The starting design was an antibody Fv that lay against helices and adjoining loops of a branched-chain amino acid ABC transporter permease.

Target sequence, possibly a single domain: MWDHIQKYWLTYAMGIVAGGLGALWKWVRGKFRTLDAMKEANLALLHDRLYQGCKHYIAQGHIDVDSLKNIEYLYRAYHALGGNGTGTELYTRVQKLPIKED

Starting design: VH: EVQLVESGGGLVQPGRSLRLSCTASGFTSDNRRMSWVRQAPGKGLEWVAEIIKSVIEPHTEYAESVKGRFTISRDDSKSIVYLQMNSLRTEDTALYYCTRVISYDYDDEKDEWSYIDVWGKGTTVTVSS VL: DIQMTQSPSSVSASVGDRVTITCRASQSVENLLNWYQQKPGKAPKLLIYAATRLQSGVPSRFSGSGSGTDFTLTISSLQPEDFASYFCQQDYGFTSTFGGGTKVEME

Modelled complex:
Amino acid sequence: MWDHIQKYWLTYAMGIVAGGLGALWKWVRGKFRTLDAMKEANLALLHDRLYQGCKHYIAQGHIDVDSLKNIEYLYRAYHALGGNGTGTELYTRVQKLPIKED
Amino acid sequence: EVQLVESGGGLVQPGRSLRLSCTASGFTSDNRRMSWVRQAPGKGLEWVAEIIKSVIEPHTEYAESVKGRFTISRDDSKSIVYLQMNSLRTEDTALYYCTRVISYDYDDEKDEWSYIDVWGKGTTVTVSS
Amino acid sequence: DIQMTQSPSSVSASVGDRVTITCRASQSVENLLNWYQQKPGKAPKLLIYAATRLQSGVPSRFSGSGSGTDFTLTISSLQPEDFASYFCQQDYGFTSTFGGGTKVEME
């Protein structure tokens, strides 16, 4: 009788813990999906900003120091999030531009 | 007149490290793009690495054969470019040239161009057991 | 990396001969292709930049042609001082690369 009560309480307690851990895991997984979505959105925005900025300075044929600093900040963020491809290509070309103040 | 002088070459065993220095003199403006080019005995030229001065931190690129082992850096206050060579291999044996690269002048026609306009005399690195 | 295939690896020629050296890139480098001359024991010297432009002080017997992937250096009439090694270089990609070189030597 006492053993039956202890066994029932243990089973009930394990069920509550399992349910709680499952809910916690679902909540945590949802937060990671949101973070991944935010990463992808920031990469898209950074890529667009780099693309437009770099193309402008490449067509101009030179870049001023303040503009180079701005492009460098954008690229550092883009690269830190794992950005590559066209953004990196255009950035490398901007780094090769002569520095000239307008 | 612009001059580049390399130093720090020598004989080292495989797996060891060596640091090359390139001292620039006679420059009136920034040494924005600097690079290292090597030439093994009796062989052709091989581009190794470049460093481009920027605002926050310099931009660097490496040949695939040295990536992860070599590090290019610069100290603009001293007009020196460094090449830190780690985990040296026998195939790294070469004469190492420090070079300056110049690129198109905005006032010229819209043609893009860049080339090495200054070469140092080179410093010899020999990696042998 | 962009591969540069330079040919021939060597050529034997006489003074007055026309010498042609070619480079082929594994992908387009537009016109960002340079030619250098190297004599034994000396650093290389620029001859041609932007595929076709002659560097100041370089004799007019040197000429460059081509764009994209196929490039040619021509020496119209070889002189005694032109016996040397010649290298092409692209500076279009993330990295720069040299061709394997061509040794021009006396027949």
């Amino acid at each position: 009788m006492w053993d039956h009560i202890q066994k029932y309480w243990l089973t009930y307690a394990m069920g509550i813990v399992a349910g709680g851990l499952g809910a916690l895991w679902k909540w945590v997984r949802g937060k990671f999906r949101t973070l991944d979505a935010m990463k992808e959105a920031n990469l898209a925005l950074l890529h667009d900003r780099l693309y437009q900025g770099c193309k402008h300075y490449i067509a101009q044929g030179h870049i001023d120091v303040d503009s180079l600093k701005n492009i460098e900040y954008l690229y550092r963020a883009y690269h830190a999030l794992g950005g590559n491809g066209t953004g990196t290509e255009l950035y490398t070309r901007v780094q090769k531009l002569p520095i000239k103040e307008d | 007149e612009v001059q580049l002088v390399e130093s720090g070459g020598g004989l080292v065993q495989p797996g060891r490290s060596l640091r090359l220095s390139c001292t620039a003199s006679g420059f009136t403006s920034d040494n924005r793009r600097m690079s290292w080019v090597r030439q093994a005995p009796g062989k052709g030229l091989e581009w190794v690495a470049e460093i481009i001065k920027s605002v926050i931190e310099p931009h660097t690129e490496y040949a695939e054969s040295v990536k992860g082992r070599f590090t290019i850096s610069r100290d603009d206050s001293k007009s020196i470019v460094y090449l830190q060579m780690n985990s040296l291999r026998t195939e790294d044996t070469a004469l190492y040239y420090c070079t300056r690269v110049i690129s198109y002048d905005y006032d010229d026609e819209k043609d893009e161009w860049s080339y090495i306009d200054v070469w140092g005399k080179g410093t010899t690195v020999t990696v042998s057991s | 990396d962009i591969q540069m295939t330079q040919s021939p690896s060597s050529v034997s020629a006489s003074v007055g001969d026309r010498v042609t050296i070619t480079c082929r890139a594994s992908q387009s480098v537009e016109n960002l292709l340079n030619w250098y001359q190297q004599k034994p024991g000396k650093a290389p010297k620029l001859l041609i930049y932007a595929a076709t432009r002659l560097q100041s002080g370089v004799p007019s017997r040197f000429s460059g042609s081509g764009s994209g992937t196929d490039f040619t250096l021509t020496i119209s009439s070889l002189q005694p001082e032109d016996f040397a090694s010649y290298f092409c270089q692209q500076d279009y990609g993330f990295t720069s690369t040299f061709g394997g070189g061509t040794k021009v030597e006396m027949e």

All structures and binding effects described here were inferred by computation, not observed. Binder residues are labelled heavy or light and numbered sequentially along each chain.

In CDR-H2, heavy Ser54 through Glu57 formed hydrogen bonds around target Glu72, while heavy Val55 and Ile56 rested on the surrounding helix. Heavy Arg32 bonded to the target backbone at Gln95 and Lys96's neighbour Leu97, and light Asp91 paired with target Lys96. CDR-H3 lay beside the loop containing target Gly61. Each new design was compared with its parent, the best design up to that point.

## Design 1

With light Tyr92 changed to Phe, the predicted interaction was essentially undisturbed, and the parent was retained. Both rings only grazed target Lys96, suggesting that the hydroxyl of this CDR-L3 residue contributed little in the starting pose.

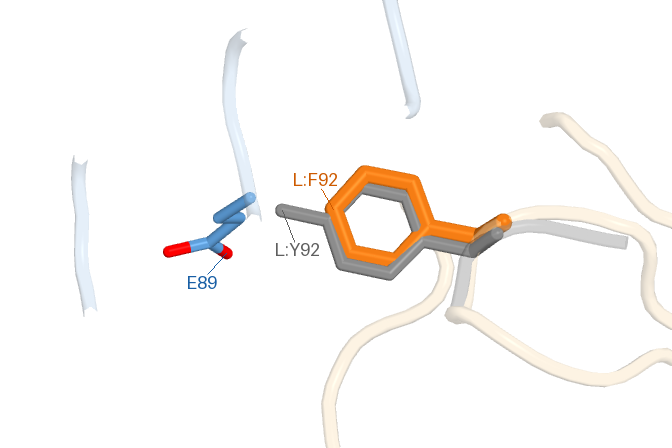
Light Tyr92 to Phe is shown near target Glu89, with the old side chain gray, the new one orange and the target blue. Throughout, dashed lines are the polar contacts of just the one model drawn; the text goes by what most predictions agree on, which may be fewer bonds.

## Design 2

Heavy Asp105 to Tyr counted as a predicted gain for binding and gave the new parent. The CDR-H3 aspartate had no stable partner, whereas tyrosine lay against target Gly61, His62, Pro98 and Lys100. Its broad ring probably helped by spanning two target loops. Light Tyr92 also gained packing and a hydrogen bond with target Arg93.

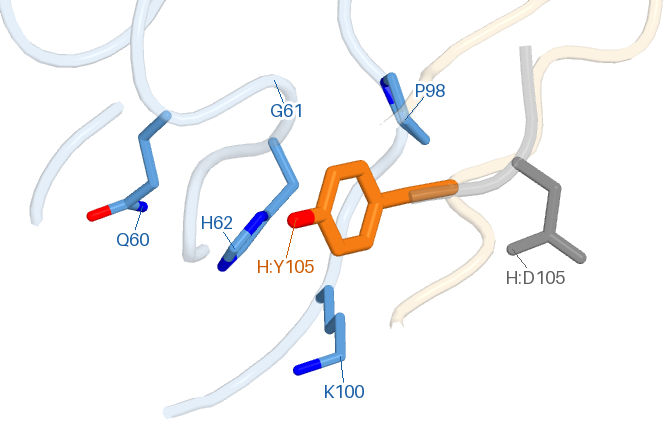
Heavy Asp105 to Tyr is shown with target Gln60, Gly61, His62, Pro98 and Lys100.

## Design 3

Together, heavy Val55 to Leu, heavy His59 to Leu and light Asp91 to His appeared to hurt modelled binding severely and were discarded. In the parent, the valine touched target Leu68 and Lys69, the histidine hydrogen-bonded to target Thr92, and the aspartate paired with target Lys96. Removing two polar partners may have been costly, but no reliable pose emerged from which to apportion the loss.

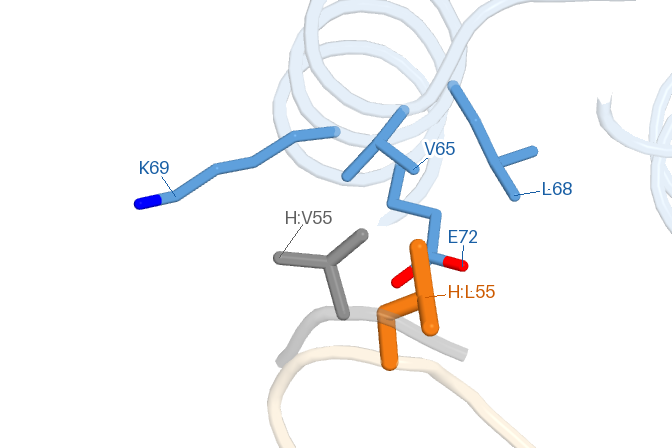
Heavy Val55 to Leu is shown with target Val65, Leu68, Lys69 and Glu72.

## Design 4

In the calculations, heavy Glu112 to Tyr was predicted to strengthen binding, and it was carried forward. The glutamate, originally paired with target Arg93, lay against target Gly61 and Pro98 in the parent. Tyrosine kept both contacts and added target Leu97. An aromatic ring plausibly suited this largely nonpolar patch better than a carboxylate.

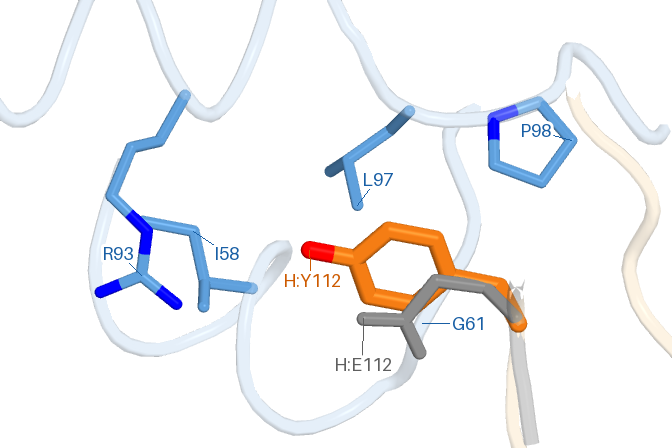
Heavy Glu112 to Tyr is shown with target Ile58, Gly61, Arg93, Leu97 and Pro98.

## Design 5

Heavy Arg32 to Val was expected to weaken the complex greatly and was not kept. Arginine had reached from CDR-H1 to bond with the backbone of target Gln95 and lie against Ile99. Valine, short and without a side-chain donor, made no lasting contact. The hydrogen bond from heavy His59 to target Thr92 also disappeared.

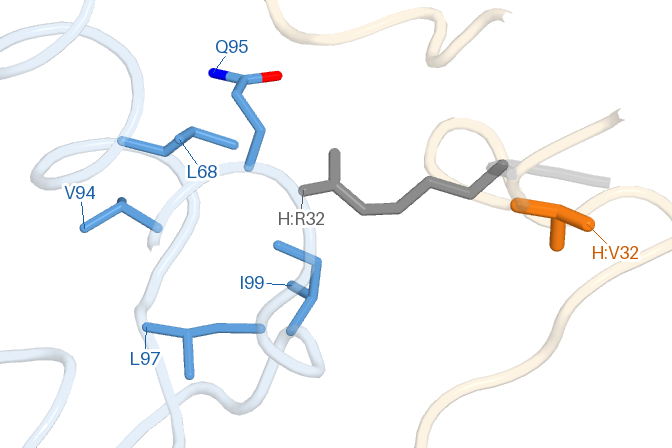
Heavy Arg32 to Val is shown with target Leu68, Val94, Gln95, Leu97 and Ile99.

## Design 6

After light Glu30 was changed to Asp, the computed interaction remained about as strong, and the parent stood. The shorter acid lost the salt bridge from CDR-L1 to target Arg93, which suggested that this ion pair added little net stability.

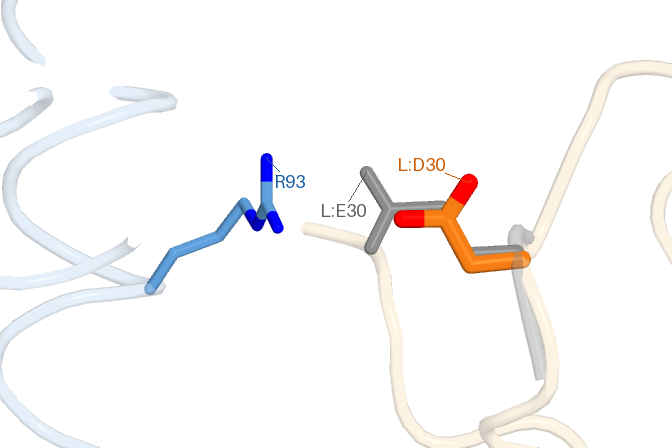
Light Glu30 to Asp is shown with target Arg93.

## Design 7

Heavy Ser54 to Arg rated as a large predicted loss for binding and was set aside. Serine had hydrogen-bonded to target Glu72 and Gln95. Arginine formed a salt bridge with Glu72 and a hydrogen bond with target Tyr91, but heavy Val55, Glu57 and His59 lost their respective contacts with target Leu68, Arg76 and Tyr91. Its bulk apparently unsettled a closely fitted loop.

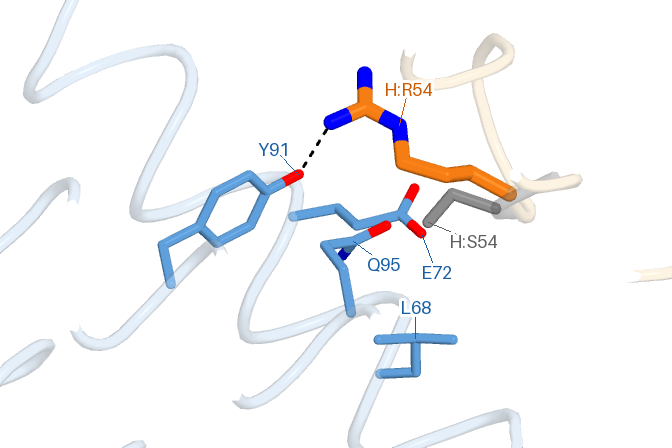
Heavy Ser54 to Arg is shown with target Leu68, Glu72, Tyr91 and Gln95.

## Design 8

Heavy Ile56 to Asn was predicted to weaken binding sharply, so isoleucine stayed. Asparagine preserved the backbone hydrogen bond to target Glu72 but no longer reached Tyr73 or Arg76, and heavy Glu57 lost its salt bridge. The polar amide was probably a poor substitute for hydrocarbon against this helix.

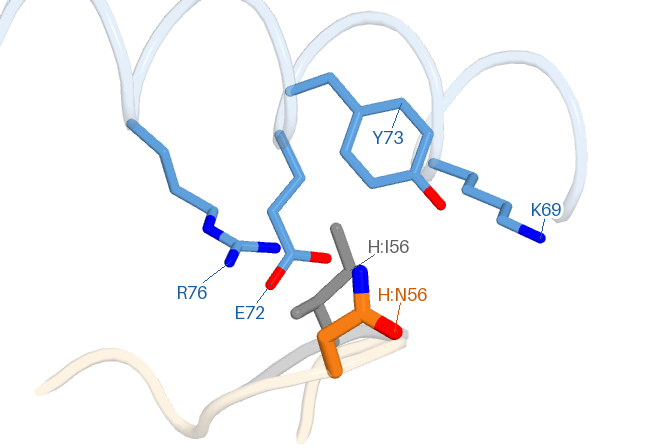
Heavy Ile56 to Asn is shown with target Lys69, Glu72, Tyr73 and Arg76.

## Design 9

Heavy Tyr104 to Glu, heavy Tyr106 to Asp and light Phe94 to Pro were jointly expected to strengthen the complex, and all three entered the parent. Before and after, heavy residue 104 merely brushed target Pro98, and heavy residue 106 had no consistent contact. Light Phe94 had touched target Thr88 and Glu89, whereas proline touched Glu89 and Thr92. Heavy Glu61, in the framework, also came to rest against Thr92. The fit there may have improved, but no single mutation could be credited.

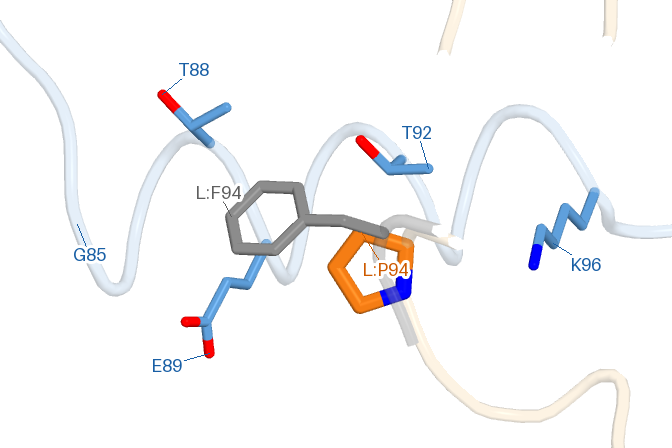
Light Phe94 to Pro is shown with target Gly85, Thr88, Glu89, Thr92 and Lys96.

## Design 10

Changing heavy Tyr112 to Leu undermined the predicted interaction, and tyrosine was retained. Leucine still met target Leu97 and Pro98 but missed Gly61, while heavy Tyr105 lost contact with target Pro98 and Lys100. The flat ring seemed to cover more of the patch and to help seat the other tyrosine.

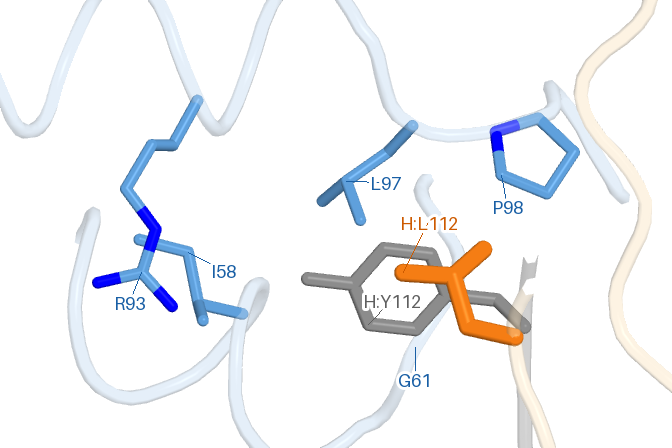
Heavy Tyr112 to Leu is shown with target Ile58, Gly61, Arg93, Leu97 and Pro98.

## Design 11

Heavy Arg32 to Phe, heavy Tyr112 to Pro and light Tyr92 to Thr amounted to a major loss in predicted binding and were dropped. The three original side chains had engaged the target at Gln95 and Ile99, at the Pro98 patch, and at Arg93, respectively. The variant could not be placed with confidence, so its contacts and each mutation's share remained unknown.

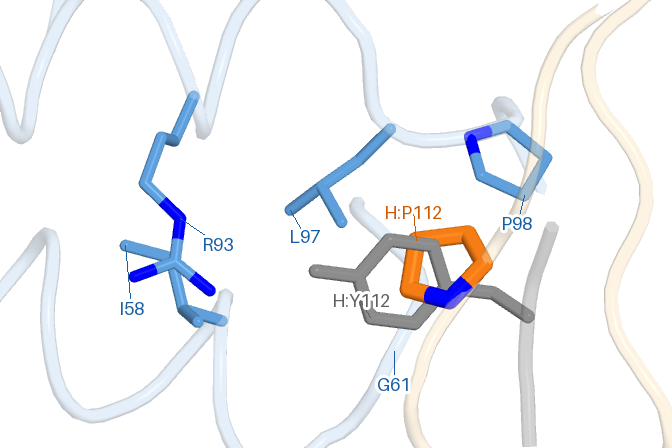
Heavy Tyr112 to Pro is shown with target Ile58, Gly61, Arg93, Leu97 and Pro98.

## Design 12

Light Gly93 to Asp seemed neutral for modelled binding and was not adopted. Both residues hydrogen-bonded to target Lys96 through their backbone, which may explain why the side chain mattered little. An added backbone bond from light Pro94 to the same lysine brought no evident benefit.

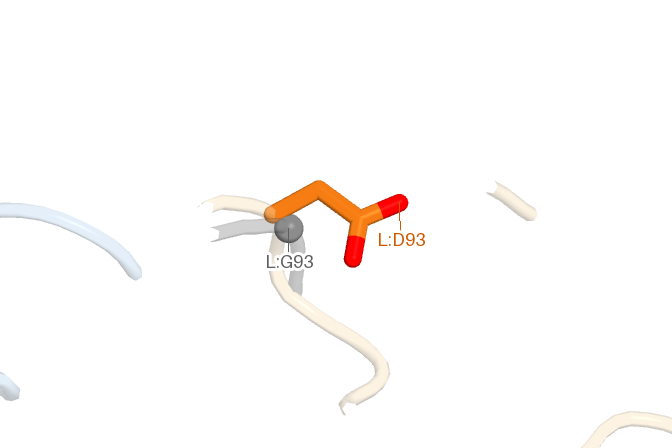
Light Gly93 to Asp is shown with no target residue near enough to be drawn.

## Design 13

Light Pro94 to Val was computed to leave binding about the same, and proline remained. Both compact, nonpolar residues lay against target Glu89 and Thr92. Heavy Glu61 lost its packing against Thr92, apparently at little cost.

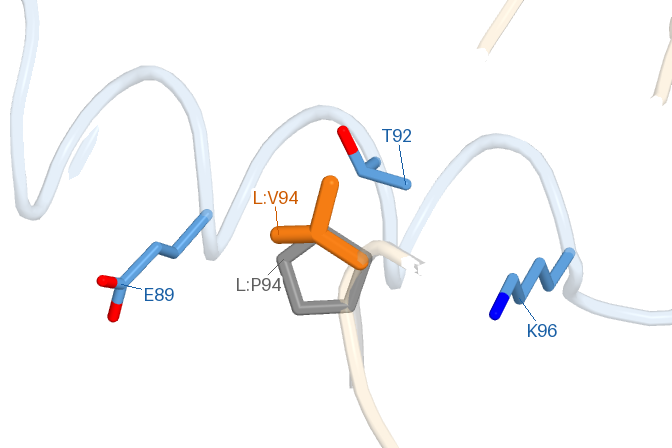
Light Pro94 to Val is shown with target Glu89, Thr92 and Lys96.

## Design 14

Heavy Ile56 to Leu was expected to leave the complex about as stable, and the parent was kept. Leucine maintained the contacts with target Glu72, Tyr73 and Arg76 and added Lys69. Heavy Glu57 lost its salt bridge here too, so lost packing was the likelier explanation for the earlier asparagine result.

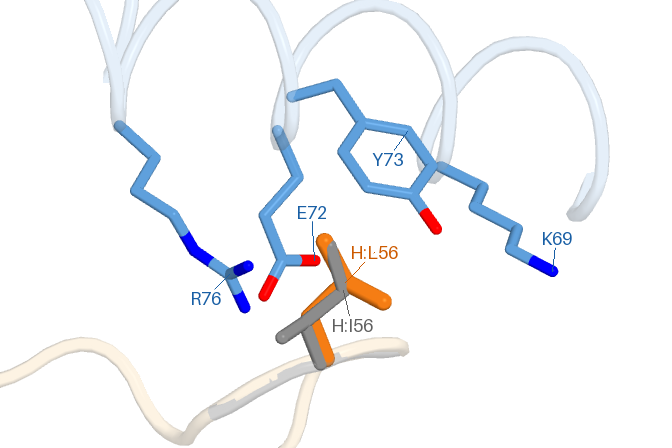
Heavy Ile56 to Leu is shown with target Lys69, Glu72, Tyr73 and Arg76.

## Design 15

Heavy Val55 to Ser, Tyr105 to Trp and Tyr112 to Phe together appeared to damage computed binding badly and were rejected. Both new rings retained their predecessors' contacts. Serine, however, only skimmed target Lys69 and Glu72, and heavy residues 55 to 57 all lost their backbone bonds to Glu72. This pointed to a loosened CDR-H2, although the serine was not tested alone.

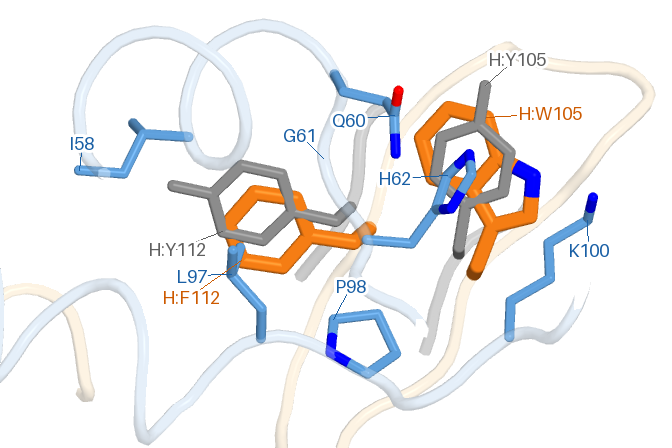
Heavy Tyr105 to Trp and Tyr112 to Phe are shown with target Gly61, His62, Leu97, Pro98 and Lys100.

## Design 16

On its own, heavy Val55 to Leu weakened the predicted interaction, so valine stayed. Leucine added packing against target Val65 and Glu72, but heavy Ser54 lost its bond to target Gln95, and heavy Glu57 lost its links to target Glu72 and Arg76. The extra carbon probably nudged the loop away from its polar partners.

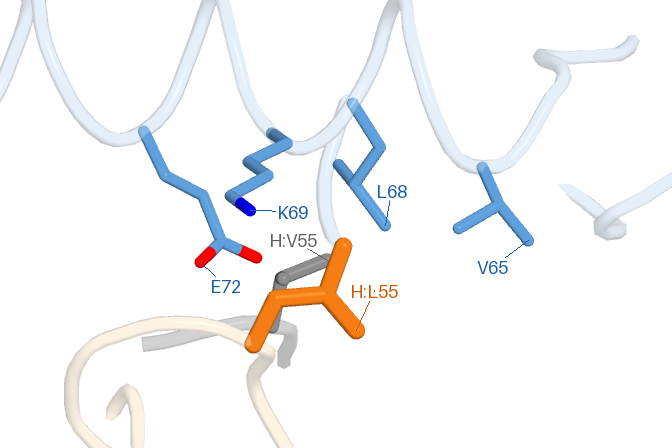
Heavy Val55 to Leu is shown with target Val65, Leu68, Lys69 and Glu72.

## What the predictions favored

Design 9 was the best overall, far ahead of the start in predicted binding and with a confidently modelled interface. It carried heavy Glu104, Tyr105, Asp106 and Tyr112, together with light Pro94.

Final design: VH: EVQLVESGGGLVQPGRSLRLSCTASGFTSDNRRMSWVRQAPGKGLEWVAEIIKSVIEPHTEYAESVKGRFTISRDDSKSIVYLQMNSLRTEDTALYYCTRVISEYDDDEKDYWSYIDVWGKGTTVTVSS VL: DIQMTQSPSSVSASVGDRVTITCRASQSVENLLNWYQQKPGKAPKLLIYAATRLQSGVPSRFSGSGSGTDFTLTISSLQPEDFASYFCQQDYGPTSTFGGGTKVEME

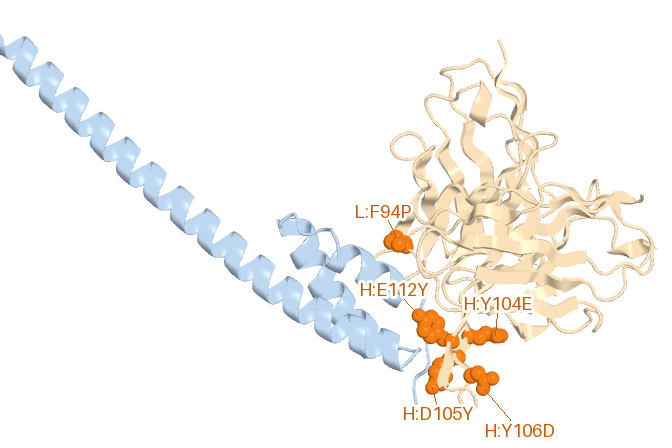
The final complex is shown with the target pale blue, the binder pale orange and side chains that differ from the start as orange spheres.

The predictions favored aromatic rings at heavy 105 and 112, covering the target loops around Gly61 and Pro98, and a long hydrogen-bond donor, arginine, at heavy 32. Around target Glu72 they favored a close-fitting CDR-H2, with small, polar serine at heavy 54, valine at heavy 55, and isoleucine or leucine at heavy 56. Light Asp91 remained paired with target Lys96, though it was never varied alone. Light 94 accepted proline or valine, and light 30 and 93 tolerated aspartate.

The changes to avoid were added bulk at heavy 54 or 55, small polar residues at heavy 56 and probably 55, and removal of the arginine at heavy 32 or the ring at heavy 112. New contacts did not compensate when they came with a broader loss of fit in CDR-H2.